A binder for this site on BgtE-5889, a protein from Blumeria graminis, faces a mixed chemical problem. The surface is built from strands and loops, where valine, isoleucine and leucine side chains lie among exposed backbone groups and charged residues. Covering the nonpolar parts means also finding partners for polar groups that lose contact with water. All structures and binding outcomes described here are computational predictions, not measurements.

Target sequence: MRSANLASLSLFFGFLILESAADYVCSGGTRIPDNDVEARANQIYSRGVSLNASRTPGQDRVEDIEFDGDADSGDLAFTGDFYPQITSSGTYKITVDYPSKKILLLETTVFVGGNIVVNCKKH

Starting minibinder, 68 residues: HELSEEEYDEMLDILIEAYQEFEDLMERAGSDSEEDAMILELFYRMMRILQRLLKEERRRERRRRAAQ

Folding the sequences together gives this model.
Amino acid sequence: MRSANLASLSLFFGFLILESAADYVCSGGTRIPDNDVEARANQIYSRGVSLNASRTPGQDRVEDIEFDGDADSGDLAFTGDFYPQITSSGTYKITVDYPSKKILLLETTVFVGGNIVVNCKKH
Amino acid sequence: HELSEEEYDEMLDILIEAYQEFEDLMERAGSDSEEDAMILELFYRMMRILQRLLKEERRRERRRRAAQ
């Protein structure tokens, strides 16, 4: 049998998984469900792949997708705007890796003398 | 660089909170001094620098992963 500390930790992790999908927590305490971020990330990925096919190498933006890197360098990422259901205010962007589809970043903007972009943290 | 993406992100969060607290203190004290305004501007510039360093560290991490 695992120790009481290990059993408690295992139950804590299991409890967190059972109660909710992981959330992103942004500056100011806004919580965004992981499912919403993933849904938008999939849209951004599909659109990024499509637009990249006609993209000029080094072009940073095509329509609504920002590009970082190039496929032939092995470091390509797509960034798009995100409008979460949970809030009608704020500016959000999601960055997705190619080809892994991994969500690299969810970012929001804070006004502190000017606009500063900060990461939302996944819990 | 020896700092991780997470460490840069934490530093940025701390500076944002410090800026907001200093701004609140100025407002409560009724301060309109040029020195206090310059301190807020310094905080903002530091946050911009950290934001750039965070982006650069993220790119380096991505390139290391891609090279594996």

The binder meets the target with two helices. L12, I16, Y19 and Q20 on the first, and Y44, M47 and Q51 on the second, cover the target's V112 to V118 segment. Binder D9 and D13 pair with target K121, while arginines late in the second helix pair with target D68, D75 and D97. All mutations are in the binder.

## Trial 1: positions 12 and 19

L12→Y/Y19→R comes out far behind the starting design in the prediction. Originally, L12 rests on target I116 and V118, while Y19 covers target V112 and G113 and hydrogen-bonds to the G113 backbone. The variant cannot be placed reliably. A bulkier ring at 12 or a charge at 19 may disturb this largely nonpolar contact.

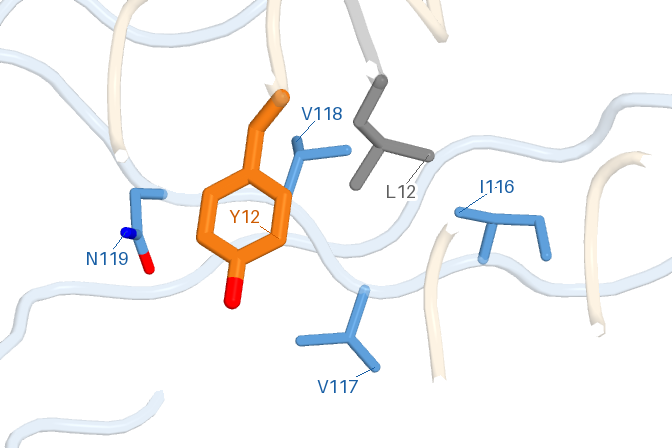
L12→Y overlaid on the earlier pose, with the old side chain gray, the new one orange and target I116, V117, V118 and N119 blue. Here and below, any dashes link polar atoms that lie close in one sampled model; the text counts only contacts that most of the models share.

## Trial 2: positions 9 and 58

With D9→Y/R58→W, the design is much less likely to bind, by the model. Large aromatics replace D9, which forms a salt bridge with target K121, and R58, which lies against target L105. The model settles on no dependable arrangement, so the cost of the lost charge pair cannot be separated from that of added bulk.

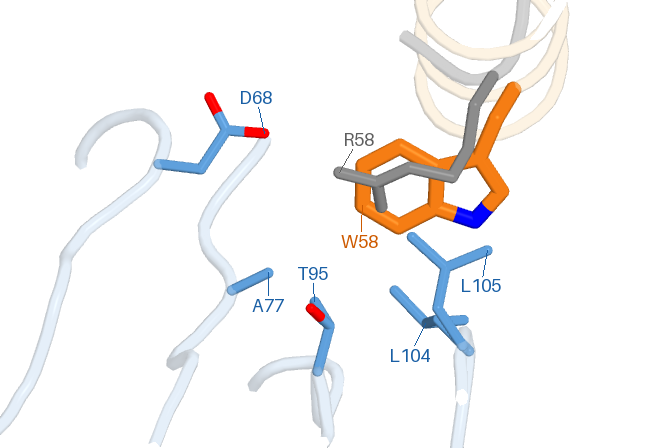
R58→W beside target D68, A77, T95, L104 and L105.

## Trial 3: positions 44 and 51

The prediction puts Y44→Q/Q51→Y far behind the start. The Y44 ring lies over target G113, G114 and I116, where the glycines allow a close approach to the backbone. Q51 touches target I116 and V117 and hydrogen-bonds to the V117 backbone. The new contacts are uncertain, but the exchange plausibly sacrifices the flat ring contact, the backbone bond or both.

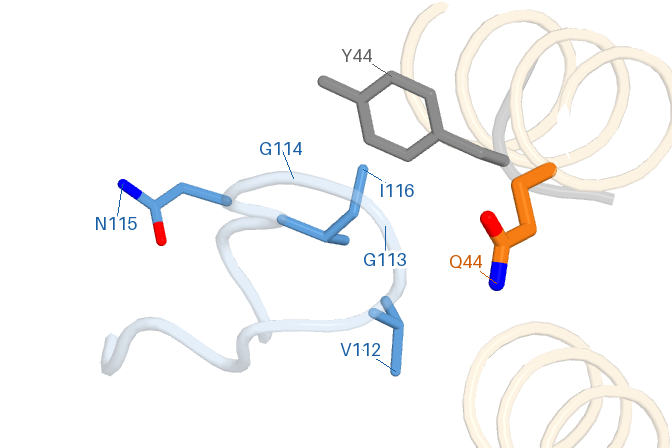
Y44→Q overlaid on the earlier pose, with target V112 through I116.

## Trial 4: positions 5, 48, 51 and 59

E5→N/R48→V/Q51→E/R59→F comes out about level with the start and is not kept. E51 preserves the glutamine's contacts, including the bond to the target V117 backbone. Positions 5 and 48 make little contact before or after. F59 gives up the salt bridge to target D68, while binder D9 and R58 gain hydrogen bonds to target N119, which may compensate.

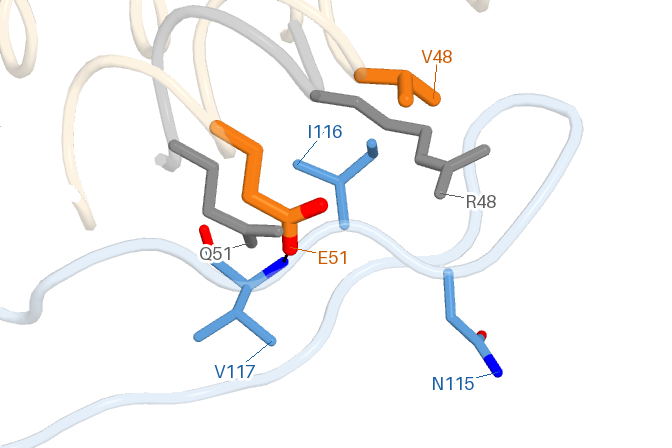
Q51→E and R48→V near target N115, I116 and V117.

## Trial 5: positions 44 and 63

By the model, Y44→K/R63→A makes binding much less likely. A flexible, charged chain replaces the ring over the target's glycine loop, and alanine cannot maintain the salt bridge from R63 to target D75. No reliable complex emerges. This second setback on replacing Y44 suggests that the ring matters, although neither trial changes it alone.

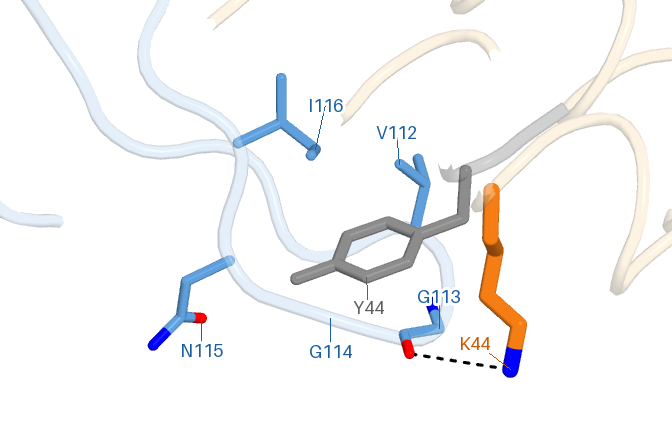
Y44→K at target V112, G113, G114, N115 and I116.

## Trial 6: positions 51 and 62

Q51→V/R62→A falls far behind the starting design in the prediction. Valine has no polar side-chain group to bond with the target V117 backbone, and alanine removes the charge that R62 pairs with target D68. Either loss along the second helix could be responsible, as the variant's placement is too uncertain to interpret.

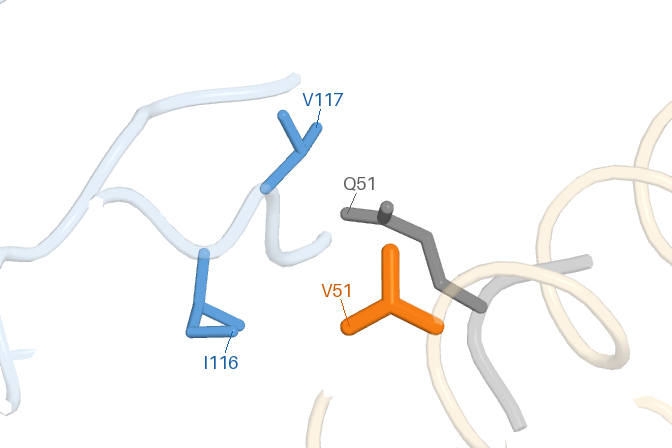
Q51→V next to target I116 and V117.

## Trial 7: positions 5, 9, 59 and 62

The variant E5→R/D9→P/R59→W/R62→K is far less likely to bind, by the model. R5 finds no steady partner, and P9 loses the salt bridge to target K121, only grazing N119. Both salt bridges to target D68 also go: W59 merely leans on it, and K62 pairs with target D75 instead. Proline, which lacks a backbone hydrogen-bond donor, may additionally weaken the first helix.

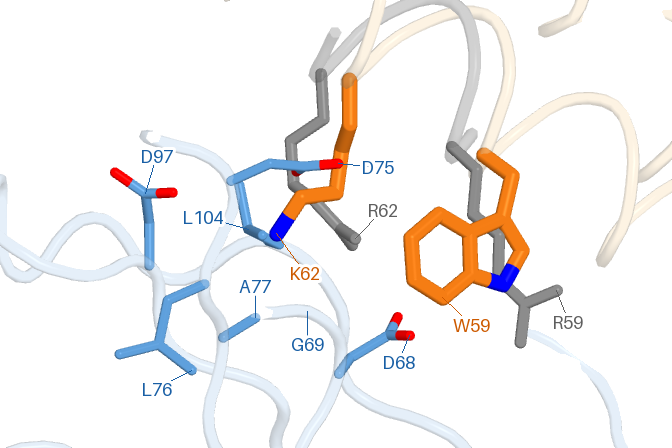
R62→K and R59→W among target D68, D75, D97 and L104.

## Trial 8: positions 9 and 51

D9→S/Q51→E comes out ahead in the prediction and becomes the best design so far. S9 exchanges the salt bridge for light contact with target N119 and K121, and E51 retains the contacts with target I116 and V117. Elsewhere, binder R62 gains a hydrogen bond to the target D75 backbone, and Y19 loses its packing against target G113. These shifts do not clearly explain the gain, which belongs to the two mutations jointly.

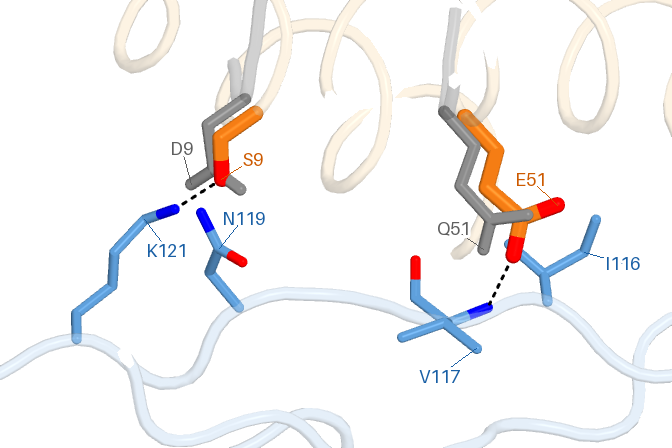
Q51→E and D9→S with target I116, V117, N119 and K121.

## Trial 9: positions 19 and 48

Against the best design so far, Y19→A/R48→Y is much less likely to bind, by the model. Alanine removes the side chain that covers target V112 and bonds to the G113 backbone, while a rigid ring replaces the flexible R48 against target I116. The model cannot position this variant with confidence. Together with trial 1, the result suggests a need for Y19 without isolating it.

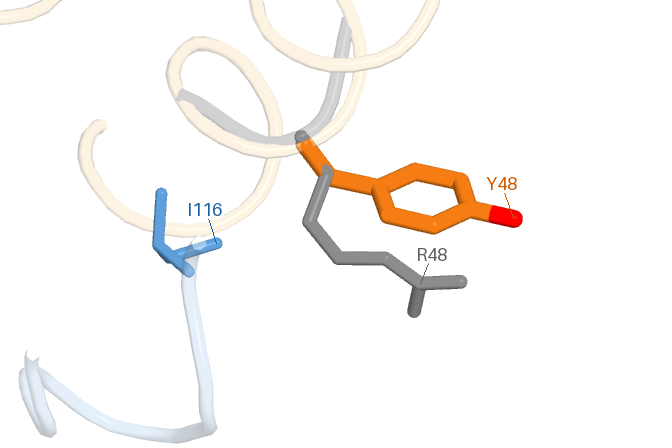
R48→Y alongside target I116.

## Trial 10: positions 16 and 59

I16→V/R59→K moves the design ahead in the prediction, and both mutations are carried forward. Position 16 stays nonpolar but shrinks by one carbon, shifting its contact from target V118 to V110. Binder Y19 again lies against target G113. K59 makes no steady contact in place of the salt bridge to target D68. The smaller valine may let the first helix settle better, although its effect is not tested separately.

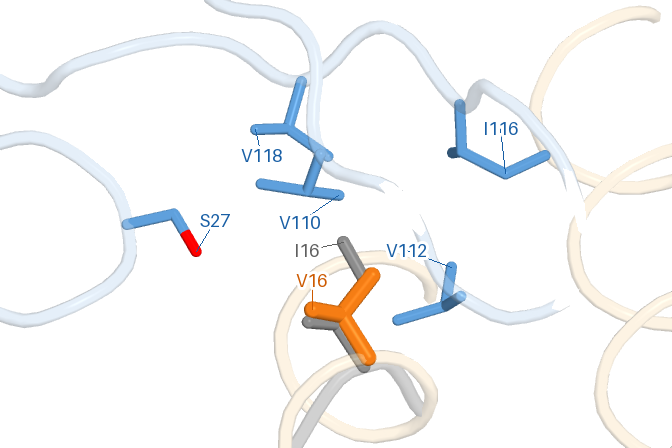
I16→V among target S27, V110, V112, I116 and V118.

## Trial 11: positions 10 and 58

E10→D/R58→W leaves the prediction essentially unchanged, and the pair is not adopted here. D10 forms a salt bridge with target K121, which E10 only brushes. W58 spreads over target T95, L104 and L105, but gives up the arginine's salt bridge to target E107 and hydrogen bond to N119. Binder S9 also loses a bond to target N119, and Y19 its packing against target G113. Gains and losses appear to cancel.

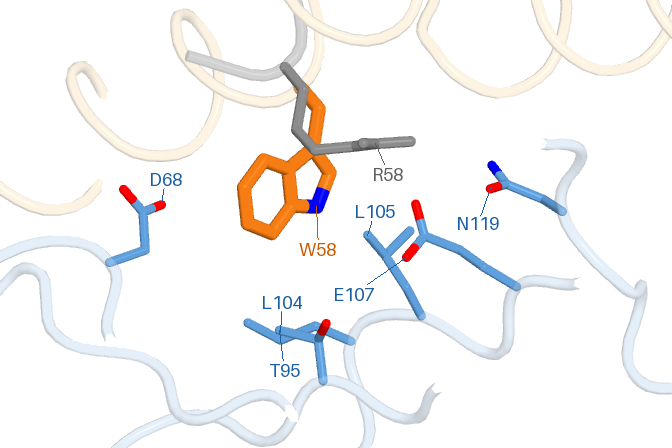
R58→W with target T95, L104, L105, E107 and N119.

## Trial 12: positions 12 and 58

The prediction places L12→K/R58→N far behind the best design so far. K12 still lies on target I116 and V118 and even adds a hydrogen bond to the V117 backbone, but shielding its charge from water is probably costly. The short N58 scarcely reaches target L105 and loses the links to target E107 and N119. A salt bridge gained between binder R63 and target D75 does not rescue the variant.

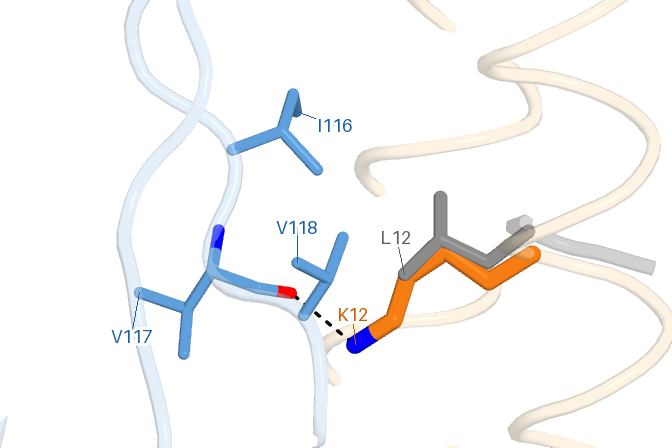
L12→K against target I116, V117 and V118.

## Trial 13: positions 10, 20, 47 and 58

E10→D/Q20→L/M47→A/R58→W is more likely to bind, by the model, and all four mutations are kept. D10 and W58 repeat their contacts from trial 11. L20 offers target V112 a fully nonpolar partner. A47 keeps contact with target I116 but leaves V112, which binder Y44 now reaches. Binder E5 also gains a hydrogen bond to target N119.

Because trial 11 starts from the same design and comes out level, the difference lies in adding Q20→L/M47→A. Better nonpolar packing around target V112 is a reasonable explanation, though the two mutations are not separated and may depend on the other pair.

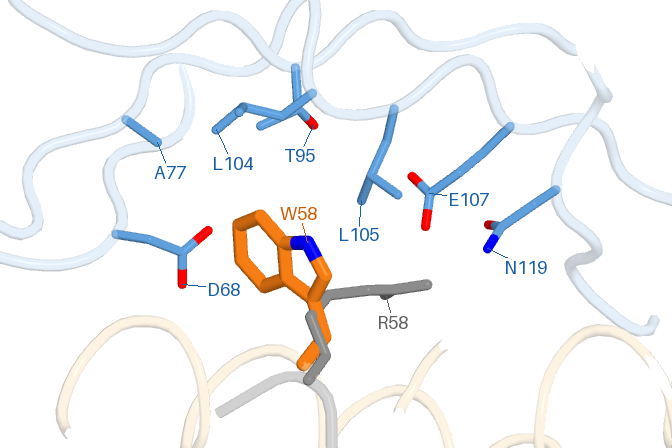
R58→W near target A77, T95, L104, L105 and E107.

## Trial 14: positions 13 and 17

With D13→T/E17→D, binding is about as likely as before, by the model, so neither mutation is retained. T13 loses the salt bridge to target K121. D17, at a position previously without a steady partner, touches target S27 and hydrogen-bonds to the G28 backbone. This new contact may offset the loss, or binder D10 may suffice as a partner for the lysine.

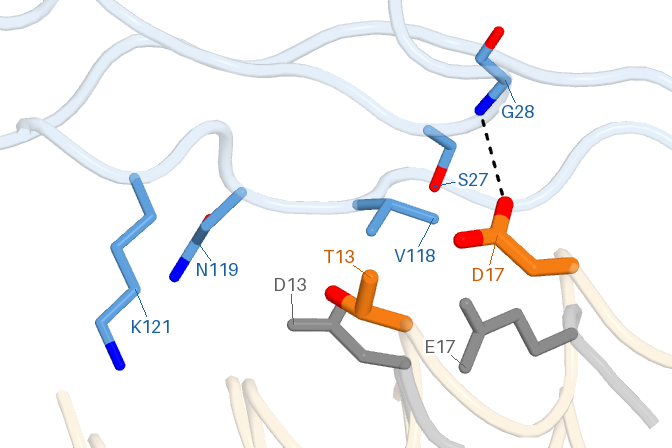
D13→T and E17→D with target S27, G28, V118, N119 and K121.

## Trial 15: positions 37 and 48

A37→K/R48→A roughly ties with the best design so far in the prediction and is set aside. Position 37 has no steady target contact with either side chain. A48 gives up most of the arginine's contact with target I116, while binder Y19 regains packing against target G113. As in trial 4, a long side chain at 48 seems dispensable.

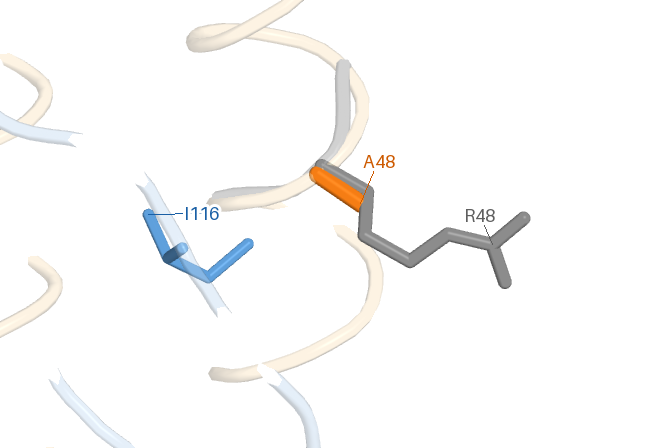
R48→A beside target I116.

## Trial 16: positions 13, 16, 62 and 63

D13→A/V16→I/R62→Y/R63→K comes out far behind in the prediction. A13 loses the salt bridge to target K121, and I16 touches target V112 and I116 as well as V110. Y62 stays against target D75 and L104 and keeps the bond to the L76 backbone, but loses that to the D75 backbone and replaces the salt bridge to target D97 with a hydrogen bond. Position 63 remains marginal, and binder A66 leaves target G74. Since trial 14 tolerates losing the D13 salt bridge, the missing charge at 62 or the restored bulk at 16 may matter more.

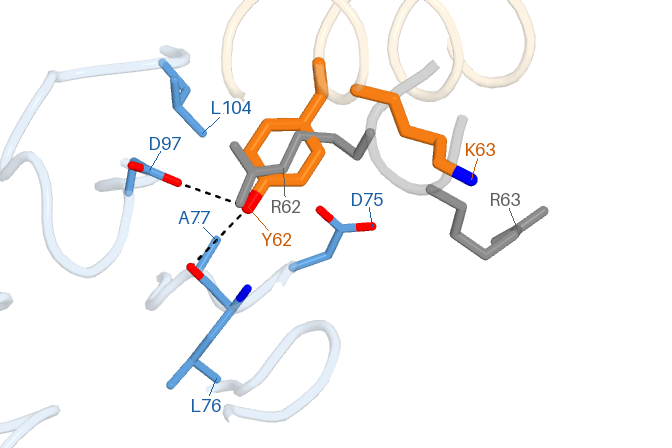
R62→Y and R63→K with target D75, L76, A77, D97 and L104.

## The resulting design

The best design overall comes from trial 13 and carries D9→S/E10→D/I16→V/Q20→L/M47→A/Q51→E/R58→W/R59→K. By the model, it is far more likely to bind than the start, and its interface is predicted with confidence.

Final sequence: HELSEEEYSDMLDILVEAYLEFEDLMERAGSDSEEDAMILELFYRMARILERLLKEEWKRERRRRAAQ

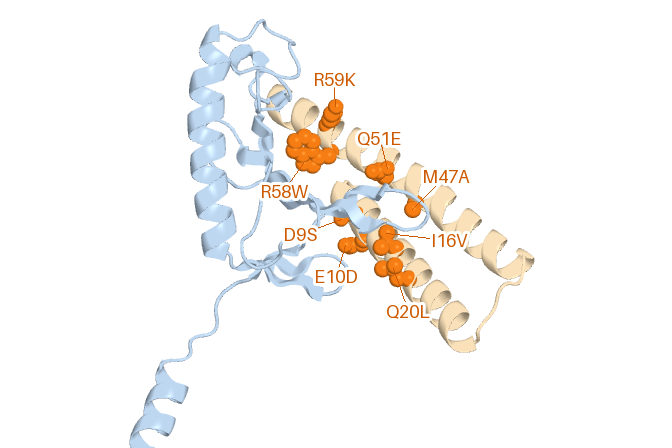
The final complex, with the target pale blue, the binder pale orange and side chains that differ from the start as orange spheres.

## What this target wants

The predictions favor a largely nonpolar cover over target V110, V112, I116 and V118, supplied by binder L12, V16, L20 and a small A47. Tyrosines at binder positions 19 and 44 suit the target's glycine loop, and glutamine or glutamate at 51 maintains the modelled bond to the target V117 backbone.

Around this core, the favored design matches charges: binder D10 and D13 face target K121, K59 reaches target D68 in the final complex, and R62 pairs with target D97 while bonding to the backbone of D75 and L76. Binder E5 and S9 hydrogen-bond to target N119. Binder position 58 accepts a long arginine or a broad tryptophan against target L105, whereas 37 and 48 appear permissive.

The predictions disfavor variants that replace either tyrosine, put lysine or tyrosine at 12, place valine or tyrosine at 51, introduce proline or tyrosine at 9, shorten 58 to asparagine, or remove R62. Each caution rests on mutations made in combination, but together they favor keeping the nonpolar core and its backbone hydrogen bonds intact.